# Substitutions in a nanobody modelled against L-2-amino-thiazoline-4-carboxylic acid hydrolase

A methionine near the end of a helix stood out at this site, offering a binder both a flexible nonpolar side chain and backbone available for hydrogen bonding. It belonged to a largely helical surface of the target, L-2-amino-thiazoline-4-carboxylic acid hydrolase from Actinomycetes. Every structure and binding outcome described here was computed rather than measured.

Target sequence: MSTNTNTDTNTDTDTDTDGVNHRARAGEAYRLWWQHDAHWYQGVAARFGQEAANEINAEALRKVALHVAQRVTRLSGGLPDSGDTGKDLQELRRRYDQCGDRMFPPELRNASTEVEGDDLIVLTLRRNFAVTMVRMAGSLDGYRCPCTDIHAGWSEGLGVTLTENRAESCLRDGDKACRLLMRVAAPGPSTSEG

Starting nanobody sequence: EVQLVESGGRLVRTGGSLRLSCAASGRTFSDYIVGWFRQAPGKEREVVAAINPKNGYTWHADFVKGRFTISRDNAKNTVYLQMNSLKPEDTAVYYCAADYVFPFFGGAEYWGQGTQVTVSS

Computed backbone of the complex, before any changes:
């Protein structure tokens, strides 16, 4: 009879210790690649100008965001269709959270999401690693935040069509947070929409 | 080439204060972001605070926010870390580092040799 619940305290069947070790190594890999991203941005800016750095950064991040969201879709299935628009929108909000969590370690970002009304997901960023890095470098003036490019990539990978994708406020501009709007087009909205 | 020299590390009591200094020679700090890092035995080196001496922008890790303050004196080519409300978990070797990009996770081009801070109960 086994009472071992596979809790990392571990016996001869030690897959849980590997899981703990893999989490630590994954966190380190995230941090190293985001440090590489900062050096890459500044290297492009120094050699080819900041406009080129912004364009390349946004394109690269959109493509990575697409890949991340395709993985979330494989794990979660297709678009939610429970018959309850509010529950479905909350599930989409959670999937956007999963995309952010897979793409950014906690020390790079302080983000929260909420649903507003029948079709809007609002993402609030109170810390943005890239804004921090470029501000510290003195490059903030010419920096273009790629947040809406990332959200476009996530939405594509989740199978979501957006009717609105914009920053209402942003840390880049001196605001206390980025407030990012993702308005979801739904194929069969509630009768109140039409 | 830049040489960085830390000073000011010593034994202090819990609740005490200490100021660390990082002096650069060879070149001015103005082309670099300067950071303070710490490493306790058996742990990874971690960023504590950073400053760009040219524009004065600062960053502090959450675990020291409200207790530690980074500052600069450009005339002396020196960066300071004022450490208040010290705790035993602040015991570590503290390093000054410099790079063109904020070396948030390490990897800086220049490092000092470190200064030991020990906080006793």
């Amino acid at each position: 009879m086994s009472t071992n619940t596979n809790t990392d305290t571990n016996t001869d069947t030690d897959t849980d210790t590997d899981g703990v070790n893999h989490r630590a190594r994954a966190g380190e890999a995230y941090r190293l690649w985001w440090q590489h991203d900062a050096h890459w941005y500044q290297g492009v800016a120094a050699r080819f100008g900041q406009e080129a750095a912004n364009e390349i950064n946004a394109e690269a991040l959109r493509k990575v965001a697409l890949h991340v969201a395709q993985r979330v879709t494989r794990l979660s299935g297709g678009l939610p269709d429970s018959g309850d628009t509010g529950k479905d929108l909350q599930e989409l909000r959670r999937r956007y959270d999963q995309c952010g969590d897979r793409m950014f370690p906690p020390e790079l970002r302080n983000a929260s999401t909420e649903v507003e009304g029948d079709d809007l997901i609002v993402l609030t960023l109170r810390r943005n690693f890239a804004v921090t890095m470029v501000r510290m470098a003195g490059s903030l003036d010419g920096y273009r935040c790629p947040c809406t490019d990332i959200h476009a990539g996530w939405s594509e990978g989740l199978g979501v069509t957006l009717t609105e994708n914009r920053a209402e406020s942003c840390l880049r501009d001196g605001d206390k947070a980025c407030r990012l709007l993702m308005r979801v087009a739904a194929p069969g909205p509630s009768t109140s929409e039409g | 080439e830049v040489q960085l020299v830390e000073s000011g590390g010593r034994l202090v009591r819990t609740g005490g204060s200490l100021r660390l200094s990082c002096a650069a020679s060879g070149r001015t700090f103005s082309d670099y972001i300067v950071g303070w890092f710490r490493q306790a035995p058996g742990k990874e080196r971690e960023v504590v605070a950073a400053i760009n001496p040219k524009n004065g922008y600062t960053w502090h890790a959450d675990f020291v926010k409200g207790r530690f303050t980074i500052s600069r004196d450009n005339a002396k080519n020196t960066v300071y870390l004022q450490m208040n409300s010290l705790k035993p978990e602040d015991t570590a070797v503290y390093y000054c580092a410099a790079d063109y990009v904020f070396p948030f996770f390490g990897g800086a081009e220049y490092w000092g040799q470190g200064t030991q801070v020990t906080v006793s109960s």

Residues were numbered sequentially along each chain, without an antibody scheme. The 121-residue binder initially met the target through its CDR2 and CDR3 loops and a salt bridge from framework Asp62 to target Arg127. Each step made substitutions in the best design so far, called the parent.

## Step 1: Phe105Gly and Ala108Phe

In CDR3, Phe105, which lay against target Glu107, became glycine, and Ala108, which had no stable contact, became phenylalanine. Predicted binding was weaker, and the parent was kept. The variant could not be placed reliably, leaving it unclear whether the removed ring or the added one mattered.

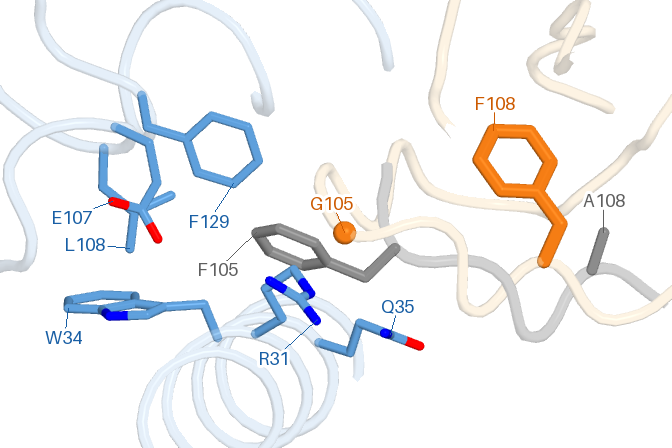
Phe105Gly and Ala108Phe near target Arg31, Trp34 and Glu107, with old side chains gray, new ones orange and target residues blue. These views use one predicted model apiece and draw its polar contacts as dashes; the text follows the consensus of the predictions, so the two can differ.

## Step 2: Asn52Lys and Asn55Tyr

Lysine replaced CDR2 Asn52, which hydrogen-bonded to the backbone of target Met136, and tyrosine replaced Asn55, which grazed target Arg135, Met136 and Gly138. Computed binding went down sharply, so neither was retained. No dependable complex emerged; the larger side chains may have crowded the helix end.

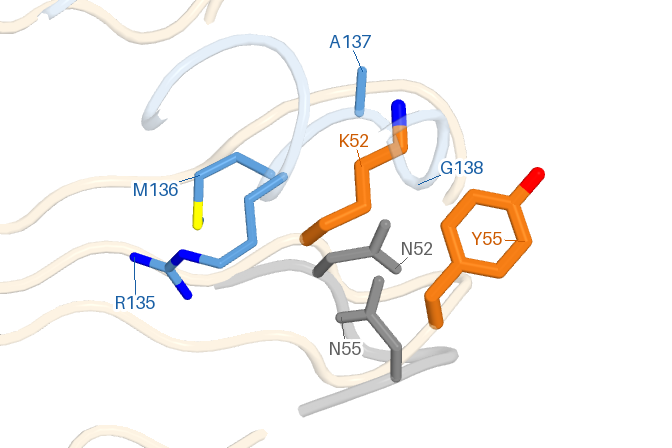
Asn52Lys and Asn55Tyr with target Arg135, Met136, Ala137 and Gly138.

## Step 3: Asn55Asp and Tyr100Lys

Binder Asn55, at the fringe of that helix end, became aspartate, while CDR3 Tyr100, without a lasting target partner, became lysine. Predicted binding was essentially unchanged, and the parent stayed. The binder shifted on the target, but neither new charge found a steady contact.

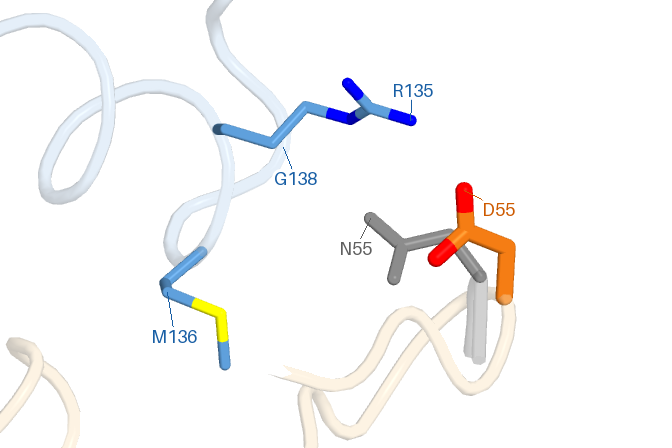
Asn55Asp with target Arg135, Met136 and Gly138.

## Step 4: Ile33Met and Tyr57Asp

CDR1 Ile33, which brushed target Met136, was changed to methionine, and CDR2 Tyr57, which rested on target Arg135, to aspartate. The variant was predicted to bind far worse and was dropped. Its placement was uncertain, though losing a ring that could lie along the arginine was one plausible cost.

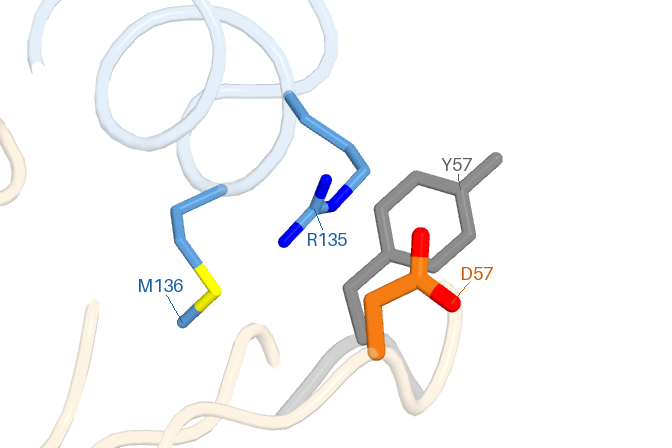
Tyr57Asp, overlaid on the parent's pose, with target Arg135 and Met136.

## Step 5: Tyr100Lys and Gly107His

Two CDR3 residues without consistent target contacts, Tyr100 and Gly107, became lysine and histidine. Computed binding went up, and this variant became the parent.

Binder His107 settled against target Leu32, while Lys100 remained unengaged. The pose shifted, adding a hydrogen bond from binder Asp99 to target His39 and bringing binder Val101 and Phe102 against target Met133 and Thr132, respectively. A histidine ring could cover leucine surface that glycine could not, which may have helped seat CDR3, although the substitution was not tested alone.

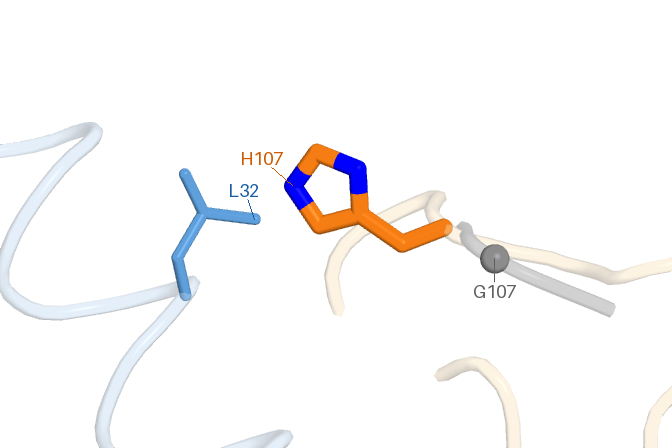
Gly107His with target Leu32.

## Step 6: Ile33Leu and Asp99His

Leucine replaced binder Ile33, now packed against target Met136, and histidine replaced Asp99, the hydrogen-bond partner of target His39. Predicted binding was much weaker, and the parent stood. The complex was poorly defined. Histidine may have been a poor stand-in for a compact carboxylate, or leucine's different branching may have fitted the methionine less well.

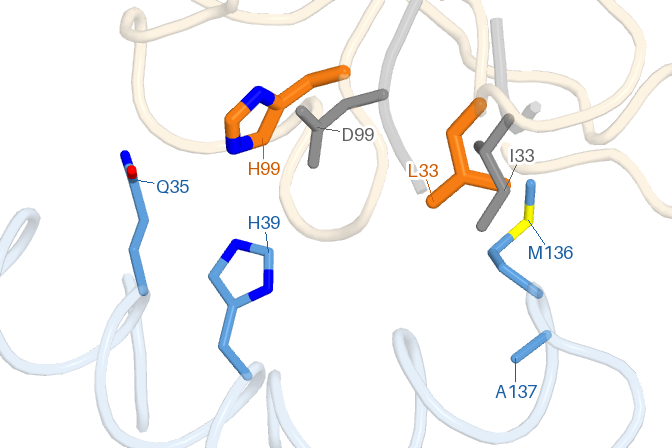
Ile33Leu and Asp99His with target Gln35, His39 and Met136.

## Step 7: Tyr57Ser and Phe102Tyr

Binder Tyr57, lying on target Arg135, became serine, and CDR3 Phe102, set against target Thr132, Met133 and Met136, became tyrosine. Computed binding went down steeply, and the pair was discarded.

Ser57 touched target Met136 instead of Arg135, and Tyr102 kept the methionines but lost Thr132. Binder Val101 and Phe104 also parted from target Met133 and Phe129, respectively. A hydroxyl may have been unwelcome in this largely nonpolar patch, and serine was probably too small to cover the arginine.

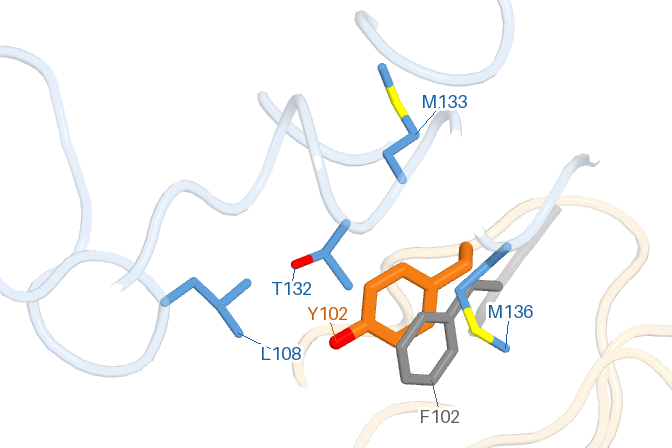
Phe102Tyr with target Leu108, Thr132, Met133 and Met136.

## Step 8: Phe102Thr and Phe105Arg

Threonine replaced binder Phe102 on the methionine patch, and arginine replaced Phe105, which in this parent touched target Arg31, Trp34, Glu107, Leu108 and Phe129. The design was predicted to bind much worse and was set aside. No reliable pose was found. Removing both rings probably sacrificed nonpolar packing, and target Arg31 may have repelled the new arginine.

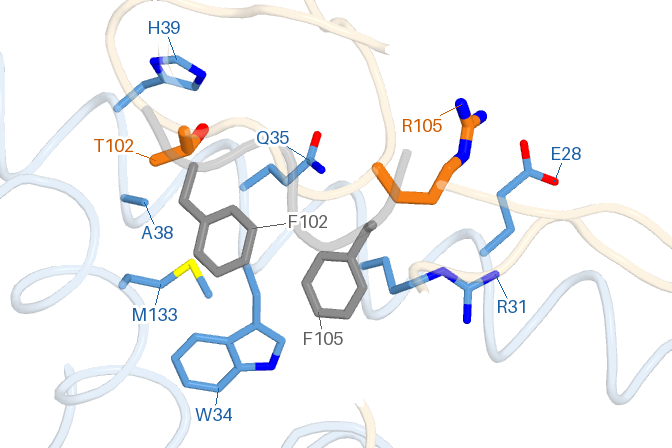
Phe102Thr and Phe105Arg with target Glu28, Arg31, Trp34 and Met133.

## Step 9: Asn52Met and Tyr57Val

In CDR2, Asn52, bonded to the backbone of target Met136, became methionine, and Tyr57, alongside target Arg135, became valine. Predicted binding was far weaker, leaving the parent in place. The modelled arrangement was too uncertain to interpret, but methionine lacked the amide that had supported the hydrogen bond, and valine lacked tyrosine's reach.

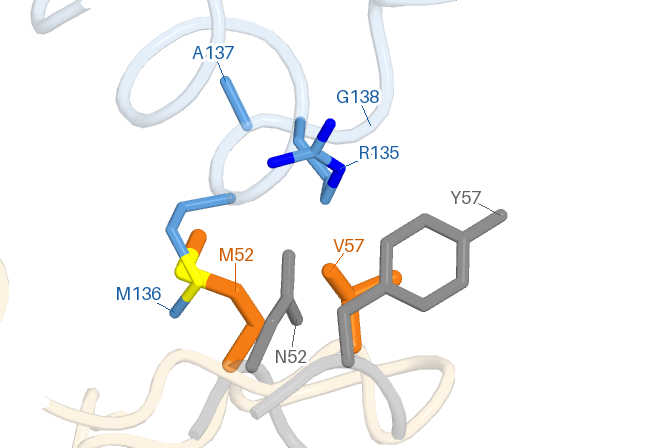
Asn52Met and Tyr57Val with target Arg135, Met136 and Gly138.

## Step 10: Phe104Leu and Phe105Ile

CDR3 Phe104, which contacted target Glu107 and Phe129, became leucine, and Phe105, spread over the surface around target Trp34, became isoleucine. Computed binding went down, and neither substitution was kept.

Leu104 took over much of that surface and formed a backbone hydrogen bond to target Gln35, while Ile105 met target Arg31 and Leu32. Binder Trp59 and His60 gained contacts with target Arg127, but Val101 lost target Met133 and Phe102 lost target Thr132. With such mixed changes, the contacts did not clearly explain the result.

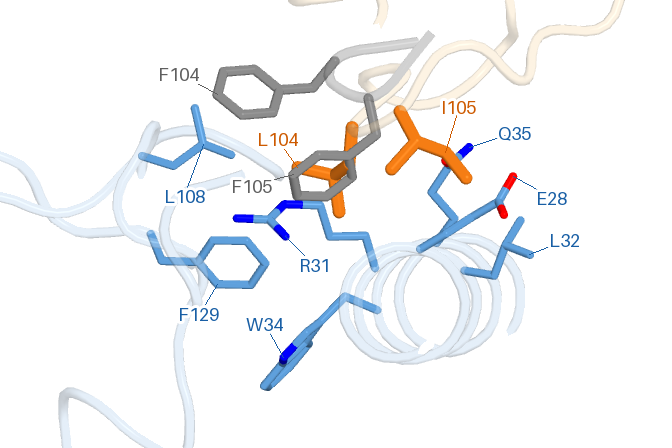
Phe104Leu and Phe105Ile with target Arg31, Leu32, Trp34, Gln35 and Phe129.

## Step 11: Asn52Tyr and Asn55Tyr

Tyrosines replaced binder Asn52, the partner of the target Met136 backbone, and Asn55, which skimmed target Arg135 through Gly138. This variant was predicted to bind far worse and was rejected. It had no well-defined pose, and as in step 2, bulky residues may have lacked room at the helix end.

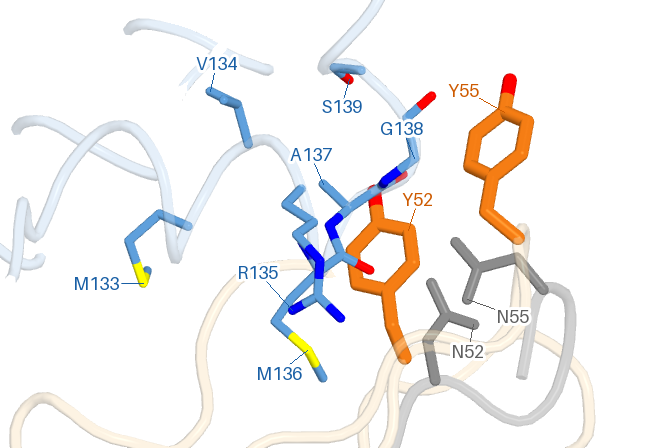
Asn52Tyr and Asn55Tyr, overlaid on the parent's pose, with target Met133 through Ser139.

## Step 12: Asn55Asp and Phe102Leu

Binder Asn55, only lightly touching the helix end, became aspartate, and Phe102, on target Thr132, Met133 and Met136, became leucine. Predicted binding was much weaker, so the parent was retained.

Asp55 found no stable partner, and Leu102 touched target Ala38 and Met133, leaving Thr132 and Met136. Binder Trp59 and His60 gained contacts, while Val101 lost target Met133. Because Asn55Asp had been tolerated in step 3, loss of the broad, flat phenyl ring was the likelier cause.

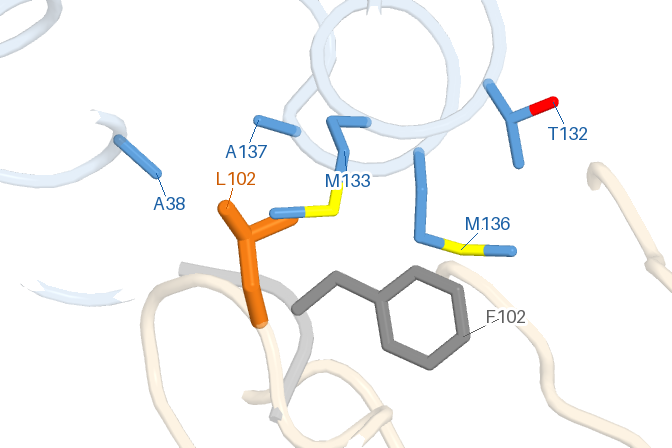
Phe102Leu with target Ala38, Thr132, Met133 and Met136.

## Step 13: Asn55Asp and Phe105Gly

Aspartate again replaced binder Asn55 at the edge of target Arg135, and glycine replaced Phe105, which lay against target Arg31, Trp34, Glu107, Leu108 and Phe129. Predicted binding was stronger, and both substitutions were carried forward.

Asp55 formed a salt bridge with target Arg135, and the Gly105 backbone hydrogen-bonded to target Gln35. Binder Ala50 reached target Met136 and Trp59 reached target Leu108 and Arg127, although Val101 lost target Met133. Binder Phe104 now covered the surface vacated by Phe105, suggesting that glycine gave the loop room to rearrange. Each substitution had appeared earlier without a gain, so their value seemed to depend on the surrounding sequence.

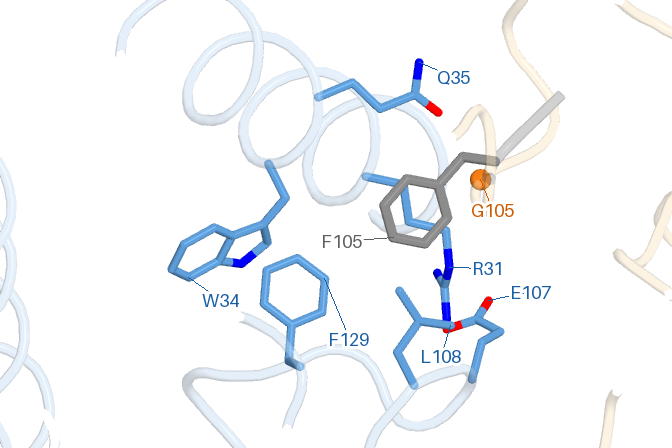
Phe105Gly with target Arg31, Trp34, Gln35 and Phe129.

## Step 14: Tyr57Ala and Asp99Arg

Binder Tyr57, now covering target Arg135 and Met136, became alanine, and Asp99, still bonded to target His39, became arginine. Computed binding went down markedly, and the parent was unchanged. The binder could not be positioned with confidence. Removing the ring and swapping a short acid for a long base may have disturbed both loops' contacts.

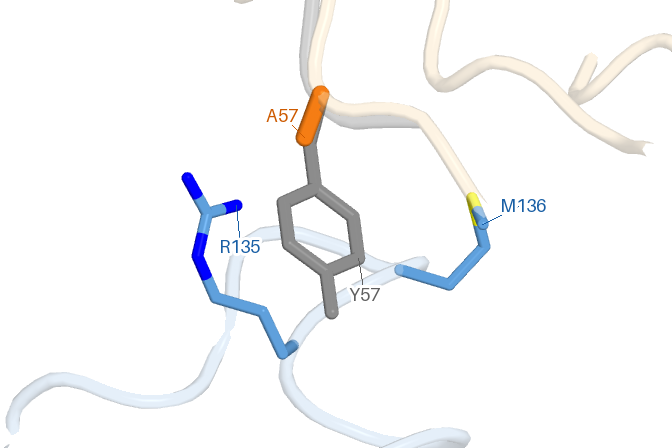
Tyr57Ala, overlaid on the parent's pose, with target Arg135 and Met136.

## Step 15: Phe102Ile and Phe104Val

Isoleucine replaced binder Phe102, which touched target Leu108, Thr132, Met133 and Met136. Valine replaced Phe104, whose broad footprint included target Arg31, Trp34, Gln35 and Phe129. The variant was predicted to bind much worse and was not kept.

In a shifted pose, Ile102 met target Phe129 and the methionines, while Val104 retained only Phe129. Binder Asp99 gained a hydrogen bond to target Gln35, but Trp59 and His60 lost target Arg127. The smaller, branched side chains probably could not fill the space left by the rings.

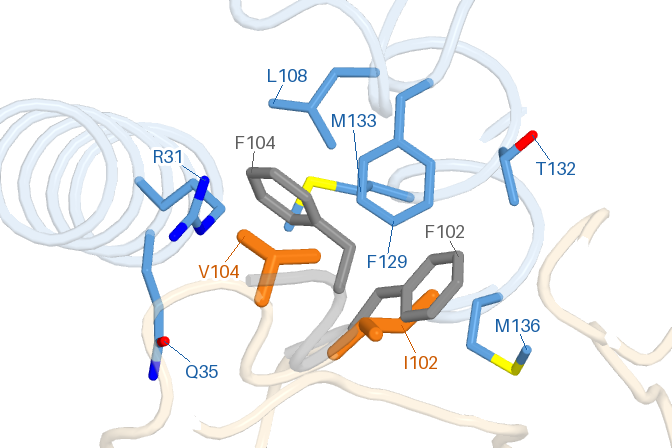
Phe102Ile and Phe104Val with target Leu108, Phe129, Met133 and Met136.

## Step 16: Asp99Ser and Pro103Leu

In CDR3, Asp99, the partner of target His39, became serine, and Pro103, in glancing contact with target Gln35, became leucine. Predicted binding was far weaker, and the parent remained.

Ser99 made no steady contact, and Leu103 still only grazed Gln35. Binder Asn52 gained a hydrogen bond to the target Arg135 backbone, but Ala50 lost target Met136 and Phe102 lost target Thr132. Serine may have been too short to reach the histidine, and proline may have been shaping the loop between the phenylalanines.

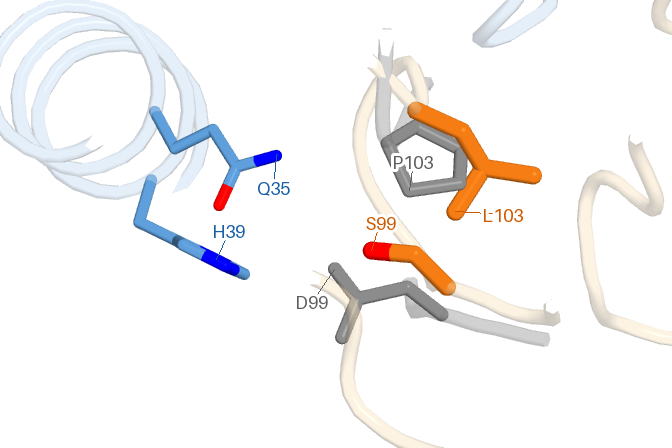
Asp99Ser and Pro103Leu with target Gln35 and His39.

## Step 17: Ile33Leu and Phe102Tyr

Binder Ile33 and Phe102, both in contact with target Met136, became leucine and tyrosine. Computed binding went down sharply, and the variant was dropped. No trustworthy pose was obtained. Together with steps 6 and 7, this suggested that packing around the methionine was sensitive to small changes in shape or polarity.

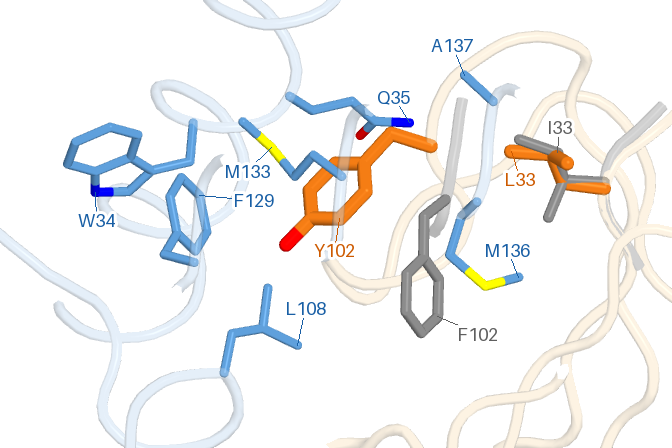
Ile33Leu and Phe102Tyr with target Phe129, Met133 and Met136.

## Step 18: Tyr57Asp and His107Asp

Aspartates replaced binder Tyr57, on target Arg135 and Met136, and His107, which touched target Glu28 and Leu32 and bonded through its backbone to Gln35. The design was predicted to bind far worse, so the parent was kept.

Asp57 formed a salt bridge with target Arg135, but binder Asp55 lost its own, and positions 50 and 57 lost target Met136. Asp107 kept target Leu32 and Gln35 but not Glu28, while binder Glu44 gained a salt bridge with target Arg31. The CDR2 acids may have competed for one arginine, and target Glu28 may have repelled Asp107.

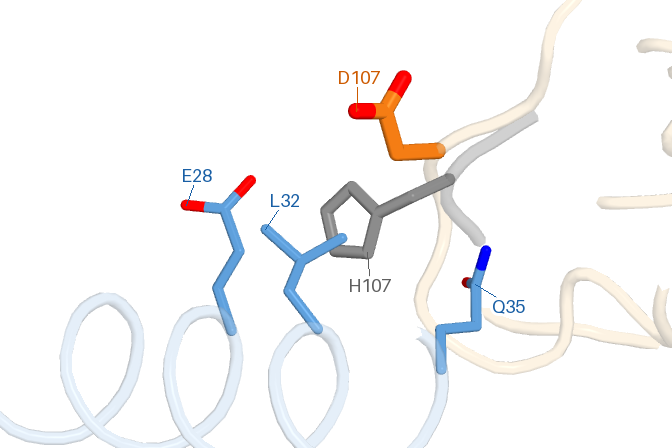
His107Asp with target Glu28, Leu32 and Gln35.

## The final design and the target's preferences

The best design came from step 13 and carried Asn55Asp, Tyr100Lys, Phe105Gly and Gly107His. It was predicted to bind far better than the starting nanobody, with a confidently modelled interface.

Final sequence: EVQLVESGGRLVRTGGSLRLSCAASGRTFSDYIVGWFRQAPGKEREVVAAINPKDGYTWHADFVKGRFTISRDNAKNTVYLQMNSLKPEDTAVYYCAADKVFPFGGHAEYWGQGTQVTVSS

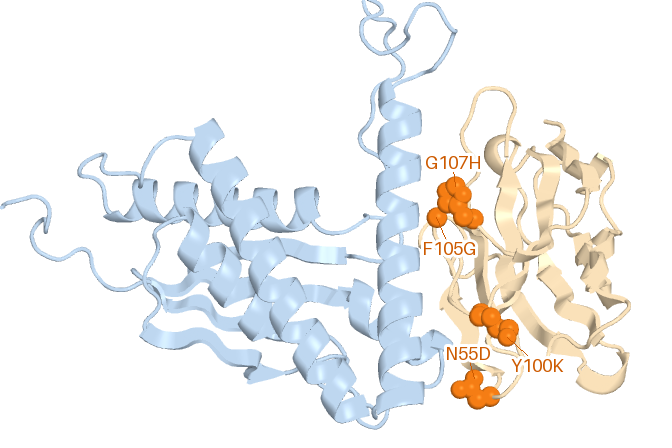
The final complex, with the target pale blue, the binder pale orange and side chains that differ from the start as orange spheres.

Because substitutions came in pairs, preferences at single positions remained inferences. The predictions favored a nonpolar core, with binder Phe102 on target Met133 and Met136, Phe104 on the surface around target Trp34 and Phe129, and Ile33, Ala50 and Tyr57 around target Met136. Beside this core, they favored glycine at binder position 105 in the company of Asp55 and His107, the latter covering target Leu32.

The favored polar contacts were binder Asn52 to the target Met136 backbone, Asp55 to target Arg135 and Asp99 to target His39. Binder Trp59, His60 and Asp62 engaged target Arg127, with the like-charged binder Lys65 nearby, but none of these was varied. The predictions disfavored pairs that placed bulky residues at binder position 52, removed the ring at 57, replaced Ile33 or Asp99, shrank Phe104, or exchanged Phe102 even for leucine or tyrosine.